Q: The target is a helix-turn-helix protein from Alphaproteobacteria: MRNMPPERRARLDAMTDDEIERRALEDPDAQPMTDEELARAVAGRSVRLSRQRDGLSQPEFAARYALPLDTVVALEAGSLLPDPALEAYLGAIERDPQSVLRSLAESVR

The starting antibody Fv, with its heavy chain (HC) and light chain (LC) each numbered sequentially: VH: QVQLVQSGAEVKKPGASVKVSCKASGYNFTYYPMHWVRQAPGQGLEWMGYIWIIKDIIEYNQKFKDRVTMTRDTSTSTVYMELSSLRSEDTAVYYCARGNLLEETIAYWGQGTLVTVSS VL: DVVMTQSPLSLPVTLGQPASISCRSSQSLLDDDGDNWLHWFQQRPGQSPRRLIYKASNRASGVPDRFSGSGSGTDFTLKISRVEAEDVGVYYCSQNNELPYTFGGGTKVEIK

In silico complex, binder last:
């Protein structure tokens, strides 16, 4: 708990009591989600699954696939809607990580 | 309202297969993982795996990987779990359960399907 | 596989008294952004399990505030501040930090 990034902790600490109660009562997985909410949640779940399959921490995953750590954290939290290029890249990692890693090694020294 | 309705109880002989169905309603069926968890009589819970349709992902607990098959039918919002080469120790209640996306927890459980394997 | 060890296995309690259940994992369930991927389920007699607490300390919707979760890393606790008759059942911890997902052996809460 105490290793949470400071900006994430500040955001959590800034939530009002009403907002905290409302979120509990409106459990987003218990209610219909908008297309955007679903897209963010699916992207976050996919990143976490891809990382778990290889036993990687968020920093290790970010470093391996040339992603900013803040991006990986935001994706897994469901707070970032990936643009189509990022979504395609994450999909490629999920489907064939070795091909992605080979391509990254060839294009970056 | 999330509902998961499973097929009825089954009695099987050792060596047979069983296919349990789970019909989902009240949510966007393809977006959430569907887990299968079993509970032998008087025992705890054992995760068997999940199917996540929108990503075309199936994860099996390696304990079952050679005997379990999870499939789906999106036209009926139904998932299936088939367990082959049944043994007496496979006697259990089999639950389907919908997972959440961000917490990745199992949140909603079906009523369970008793599968009895006896000679 | 991550082994989840619960104690006690059986917990007789007096109505209105507190109850405490321990869960220990064979490896840390704490991720880099401070979340613990440890969850608690309640299974009343003859019923399907239901989610009680997620990510160690968050009560699921509809769960009374007499239930609370705490802990981090490898050691976690579920507490019931004042046990009621409807709290009879088996309580399971689980982890989804690593595949395969695993459950504790359960703690049976009974009214004595």
């Amino acid at each position: 708990m105490r290793n949470m990034p400071p900006e994430r902790r500040a955001r959590l600490d800034a939530m009002t009591d009403d907002e905290i109660e409302r979120r509990a009562l409106e459990d987003p997985d218990a209610q219909p989600m908008t297309d955007e909410e679903l897209a963010r949640a699916v992207a976050g779940r996919s990143v976490r699954l891809s990382r778990q399959r290889d036993g990687l921490s968020q920093p290790e995953f970010a470093a391996r696939y040339a992603l900013p750590l803040d991006t990986v954290v935001a994706l897994e939290a469901g707070s970032l809607l990936p643009d189509p290029a990022l979504e395609a890249y994450l999909g490629a990692i999920e489907r064939d990580p070795q091909s992605v890693l080979r391509s990254l090694a060839e294009s970056v020294r | 309202q999330v509902q998961l309705v499973q097929s009825g109880a089954e009695v099987k002989k050792p060596g047979a297969s069983v296919k349990v169905s789970c019909k989902a309603s009240g949510y966007n069926f393809t977006y959430y993982p569907m887990h299968w968890v079993r509970q032998a009589p008087g025992q705890g819970l054992e995760w068997m795996g999940y199917i996540w349709i929108i990503k075309d992902i199936i994860e099996y607990n390696q304990k079952f990987k050679d005997r379990v098959t999870m499939t789906r039918d999106t036209s009926t919002s139904t998932v299936y779990m088939e367990l082959s080469s049944l043994r007496s120790e496979d006697t259990a209640v089999y639950y389907c359960a919908r997972g959440n996306l961000l917490e990745e927890t199992i949140a909603y459980w079906g009523q369970g399907t008793l599968v009895t394997v006896s000679s | 596989d991550v082994v989840m060890t619960q104690s006690p296995l059986s917990l007789p309690v007096t109505l209105g008294q507190p109850a405490s259940i321990s869960c220990r994992s064979s490896q840390s369930l704490l991720d880099d952004d401070g979340d613990n991927w440890l969850h608690w389920f309640q299974q009343r007699p003859g019923q399907s399990p239901r989610r009680l607490i997620y990510k160690a300390s968050n009560r699921a919707s509809g769960v009374p505030d007499r239930f609370s979760g705490s802990g981090s890393g490898t050691d976690f606790t579920l507490k019931i501040s004042r046990v009621e008759a409807e709290d009879v059942g088996v309580y399971y911890c689980s982890q989804n930090n690593e595949l395969p997902y695993t459950f504790g052996g359960g703690t049976k809460v009974e009214i004595k």

A: Every structure and binding outcome here is a computed prediction, not a measurement.

Q: What does HC Y32M + I57Q do to the starting design?

A: It scores far below the start. HC Y32 in CDR-H1 rests against target L38, and HC I57 in CDR-H2 against target L49 and E94. The variant has no reliable pose. Giving up an aromatic ring and making a hydrophobic contact polar could each be costly, but the pair cannot be separated.

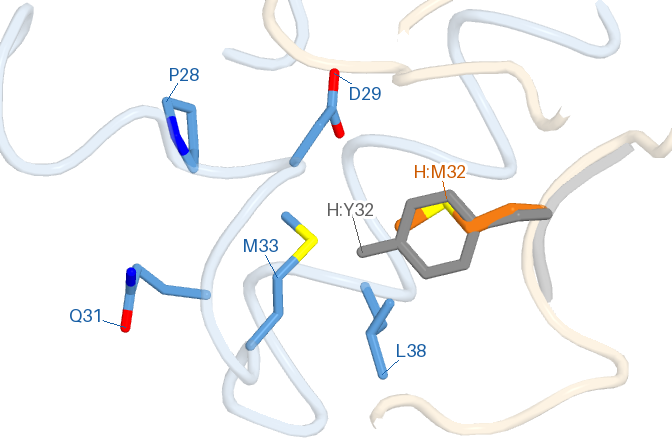
HC Y32M laid onto the earlier pose near target D29, M33 and L38, with the old side chain gray, the new one orange and target residues blue. Dashes in these pictures mark polar contacts in a single prediction; the discussion ignores those that don't recur across predictions.

Q: And HC Y31F + W52D?

A: A large predicted loss, with no dependable placement on the target. In the start, HC Y31 touches target L38, while HC W52 lies across helical residues V42, R45 and S46. Phenylalanine keeps a ring, whereas aspartate cannot cover tryptophan's broad surface, so W52D is the likelier cause, though it is not tested alone.

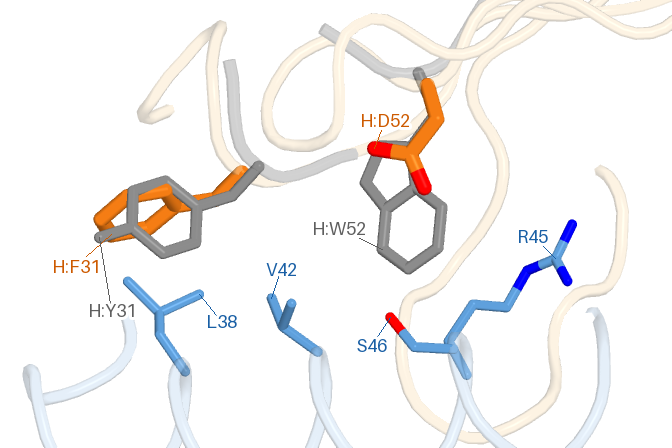
HC Y31F + W52D laid onto the earlier pose, with target L38, V42, R45 and S46.

Q: What about HC L102S + LC Y101L?

A: This is expected to hurt badly. HC L102 in CDR-H3 contacts target A41, A77 and G78, and LC Y101 in CDR-L3 only grazes target R45 and Q52. Both side chains shrink, perhaps costing packing or loop support, but no trustworthy complex emerges to show which.

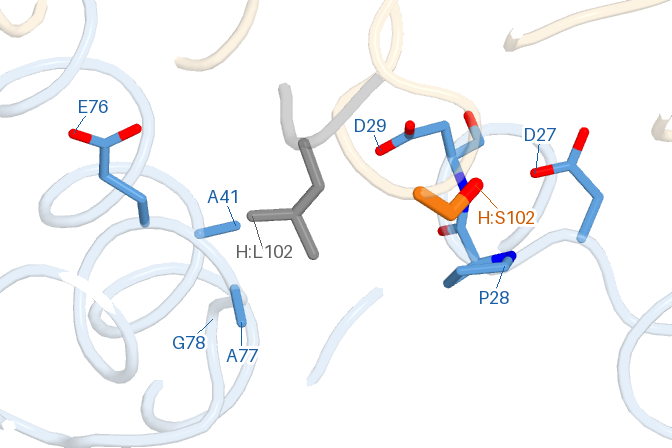
HC L102S laid onto the earlier pose, near target A41, A77 and G78.

Q: How does HC Y31M + I57E fare?

A: It also scores far below the start, and its pose is uncertain. Methionine replaces the ring against target L38, and glutamate puts a negative charge where isoleucine meets target L49 and E94. Repulsion from E94 is plausible but unproven.

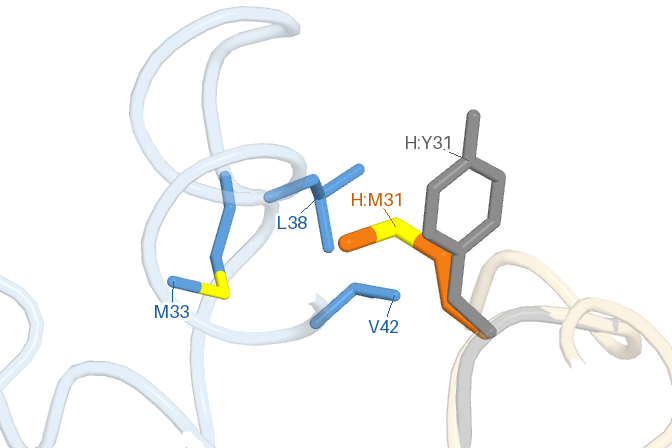
HC Y31M laid onto the earlier pose, beside target M33, L38 and V42.

Q: What happens with LC W37F?

A: It scores about level, so the start remains the current lead. This framework position leans on target R48 with either ring, suggesting that the smaller aromatic suffices. Elsewhere, HC L102 trades target G78 for P28, D29 and M33, and HC N100 loses its hydrogen bond to D29.

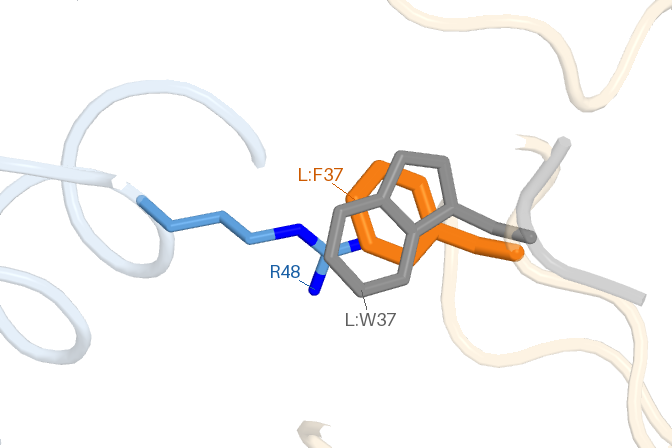
LC W37F beside target R48.

Q: And HC L101R + LC D32R?

A: The prediction is a large loss. HC L101 sits against target A41, V42 and R45, while LC D32 in CDR-L1 hydrogen-bonds to the backbone of target Q58 and touches P59. The variant cannot be placed with confidence. Added positive charge probably suits this arginine-rich face poorly, though either substitution could be responsible.

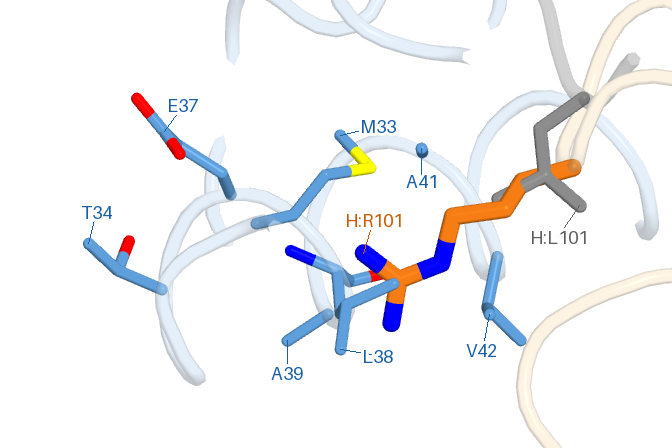
HC L101R laid onto the earlier pose, among target L38, A41 and V42.

Q: What does HC G99D do?

A: It scores far above the start and becomes the current lead. Glycine at this CDR-H3 position has no steady target contact, but aspartate forms a salt bridge with target R45, which likely drives the predicted gain. The pose shifts too: HC N28 reaches target L38, and LC D33 pairs with target R51. Meanwhile HC Y50 leaves target L49, HC W52 leaves S46, and HC N100 loses its hydrogen bond to D29.

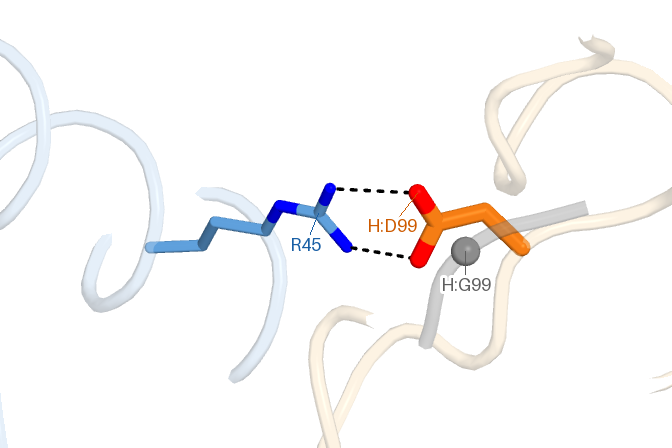
HC G99D beside target R45.

Q: With D99 in place, what about HC I57L?

A: No real change is predicted, and the current lead stays. In this pose isoleucine only brushes target E94, and leucine makes no steady contact, so there seems little at stake in the swap.

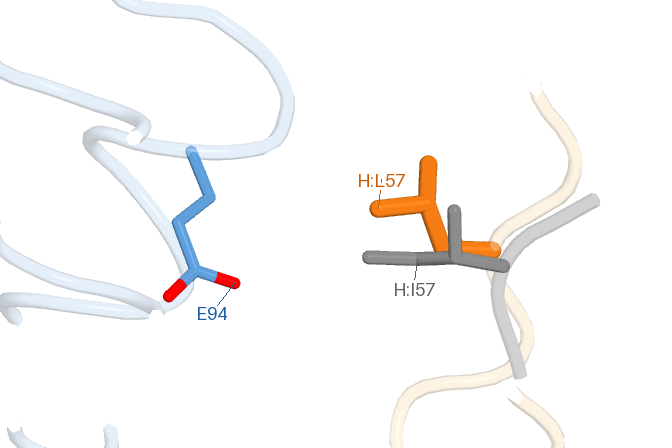
HC I57L near target E94.

Q: And HC K55P?

A: That is expected to hurt severely. HC K55 in CDR-H2 lies against target V42 and forms a salt bridge with E94, and the proline variant finds no convincing pose. Proline removes the charge and restricts the backbone, so a lost ion pair, a distorted loop or both could explain it.

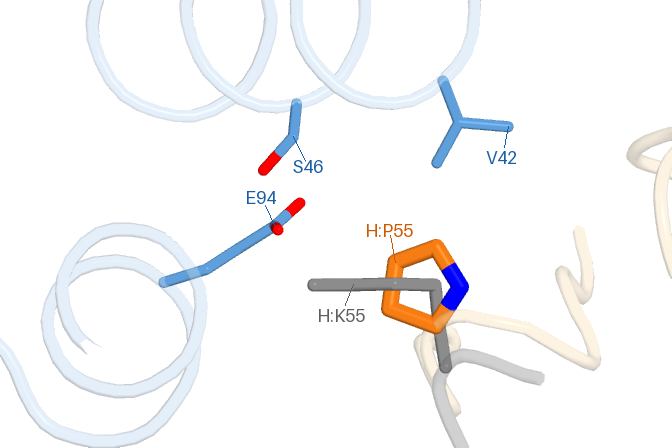
HC K55P with target V42, S46 and E94.

Q: How does HC T30I + Y31F compare?

A: It scores below the current lead. HC position 30 has no steady target contact before or after, and F31 meets target L38 as tyrosine does. LC D33 exchanges its salt bridge with target R51 for a hydrogen bond to Q58, while HC W52 regains target S46. These contacts do not clearly explain the drop.

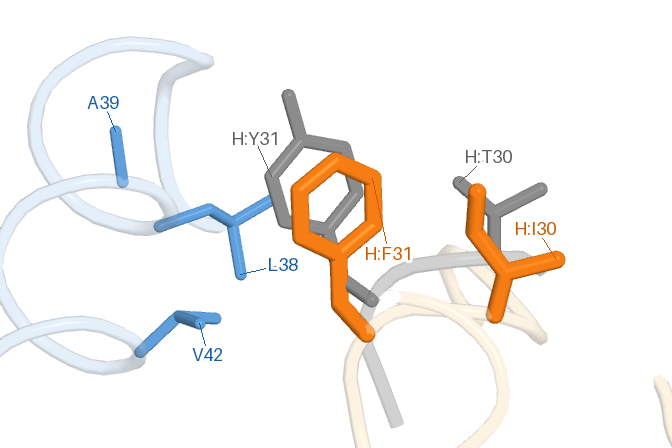
HC T30I + Y31F near target L38, A39 and V42.

Q: What about HC Y32H + K55R?

A: A predicted loss. The pose shifts, and HC H32 touches target D29 where tyrosine touches L38. HC R55 keeps lysine's contact with target V42 and its salt bridge with E94. That makes weaker hydrophobic packing at position 32 the more natural suspect, though neither substitution is isolated.

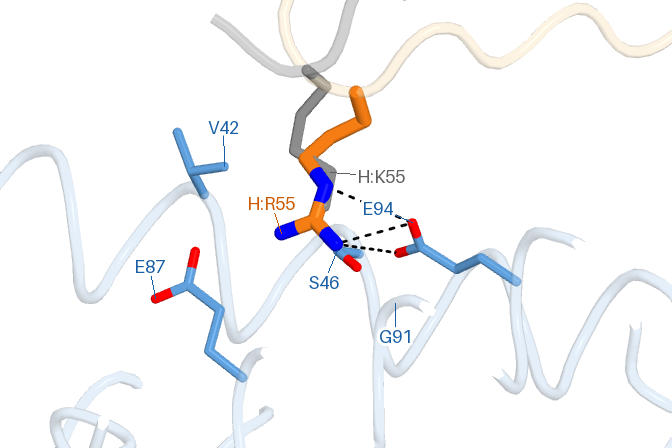
HC K55R with target V42, S46 and E94.

Q: And HC N100V?

A: It scores on a par with the current lead and is not kept. Valine retains the contact with target D29 but loses asparagine's hydrogen bond to D27 and the backbone bond to R45. As the pose moves, HC W52 gains target S46 and HC I57 gains L49 and E94, while LC D33 parts from target R51. The changes may roughly cancel.

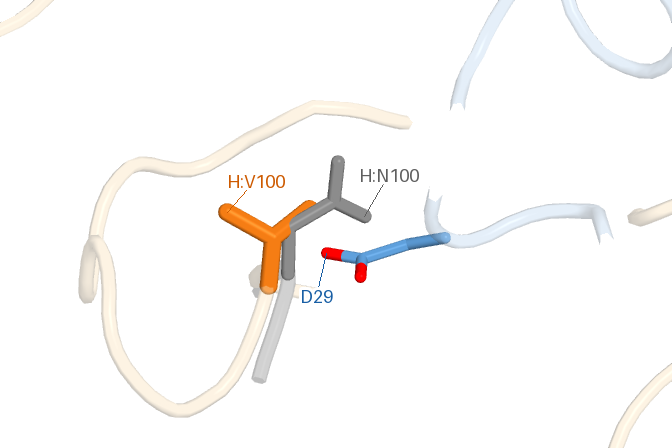
HC N100V near target D29, with the old binder laid onto the new pose.

Q: What does HC L102F do?

A: It is expected to hurt. In the current lead, leucine touches target D29 and A41, and its backbone hydrogen-bonds to D29. Phenylalanine keeps both interactions with D29, leaves A41 and reaches P5, P28 and M33. The wider contact does not account for the loss; the rigid ring may simply fit less comfortably.

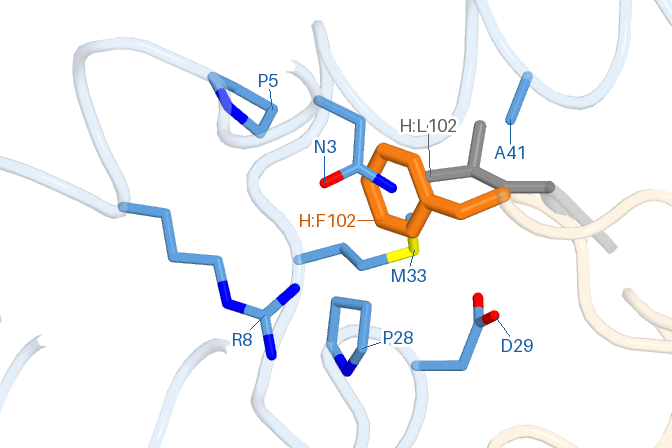
HC L102F among target P5, P28, D29, M33 and A41.

Q: And HC L102K?

A: The prediction is essentially unchanged, so leucine stays. Lysine gives up target D29 and A41 and only skims A77. In the shifted pose, HC W52 gains target S46, HC I57 gains L49 and HC E59 pairs with R53, while LC D33 loses target R51. A flexible side chain may be tolerated here because other contacts compensate.

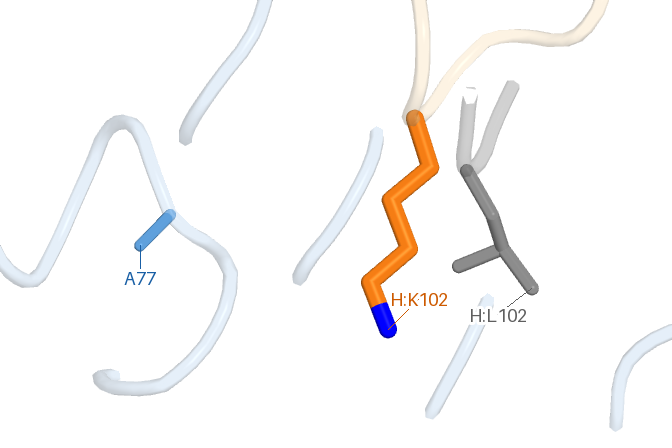
HC L102K near target A77, with the old binder laid onto the new pose.

Q: What about LC D31Q + W37F?

A: A predicted gain, and the pair joins the current lead. LC D31 in CDR-L1 makes only glancing contact with target R48 and Q52, whereas the longer glutamine hydrogen-bonds to target R51. LC F37 stays against R48. The pose shifts, adding HC W52 on target S46, HC L101 on R45 and HC L102 on M33, while HC I54 leaves target V42 and LC D33 leaves R51. W37F alone is neutral in the starting design, which hints at D31Q, but that comparison lacks D99, so the credit stays with the pair.

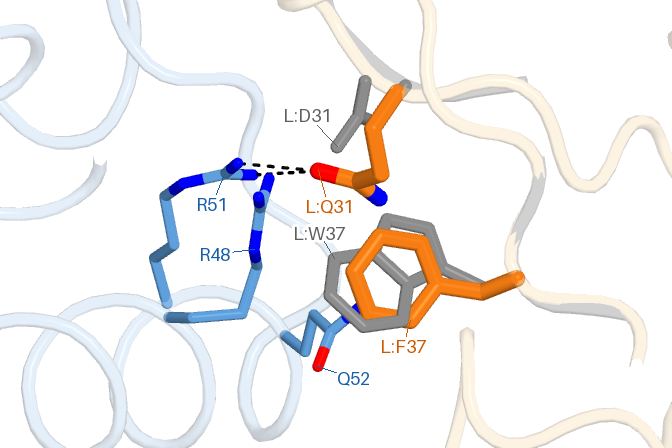
LC D31Q + W37F with target R48, R51 and Q52, the old binder laid onto the new pose.

Q: Which design is best overall?

A: The one carrying HC G99D and LC D31Q + W37F. It scores far above the start, with moderate confidence in its predicted interface. Its sequence is: VH: QVQLVQSGAEVKKPGASVKVSCKASGYNFTYYPMHWVRQAPGQGLEWMGYIWIIKDIIEYNQKFKDRVTMTRDTSTSTVYMELSSLRSEDTAVYYCARDNLLEETIAYWGQGTLVTVSS VL: DVVMTQSPLSLPVTLGQPASISCRSSQSLLQDDGDNFLHWFQQRPGQSPRRLIYKASNRASGVPDRFSGSGSGTDFTLKISRVEAEDVGVYYCSQNNELPYTFGGGTKVEIK

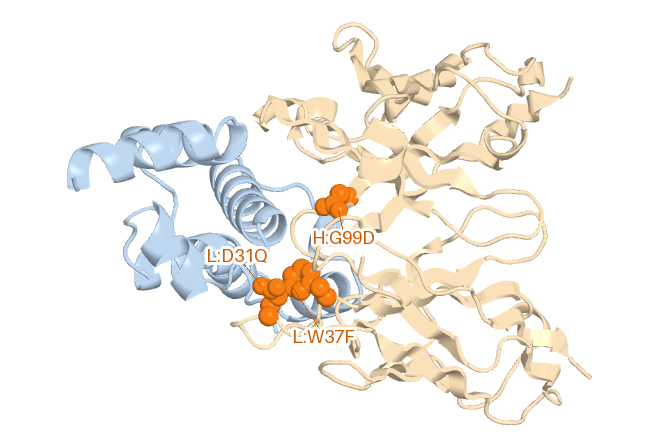
The whole final complex, with the target pale blue, the binder pale orange and side chains that differ from the start as orange spheres.

Q: What does this target want from a binder?

A: The predictions favor well-placed acids facing its helical arginines: HC D99 and E104 at target R45, and HC E104 and LC D33 at R48. Of these, only D99 is tested directly. Acid is not needed everywhere, since neutral LC Q31 serves at target R51. The target's own acids meet basic partners, HC K55 at E94 and LC R51 at D27.

Around those charges, the predictions favor aromatic and hydrophobic packing: HC Y31 on target L38, HC W52 across V42 to L49, HC L101 on A41, V42 and R45, and a ring at LC 37 against R48. HC 57, 100 and 102 each tolerate some change without a predicted gain.

They argue against proline at HC 55 and phenylalanine at HC 102. More tentatively, since the evidence comes from paired substitutions, avoid losing the tyrosines at HC 31 and 32, putting polar or charged side chains at HC 52, 57 or 101, and turning arginines toward the target's own.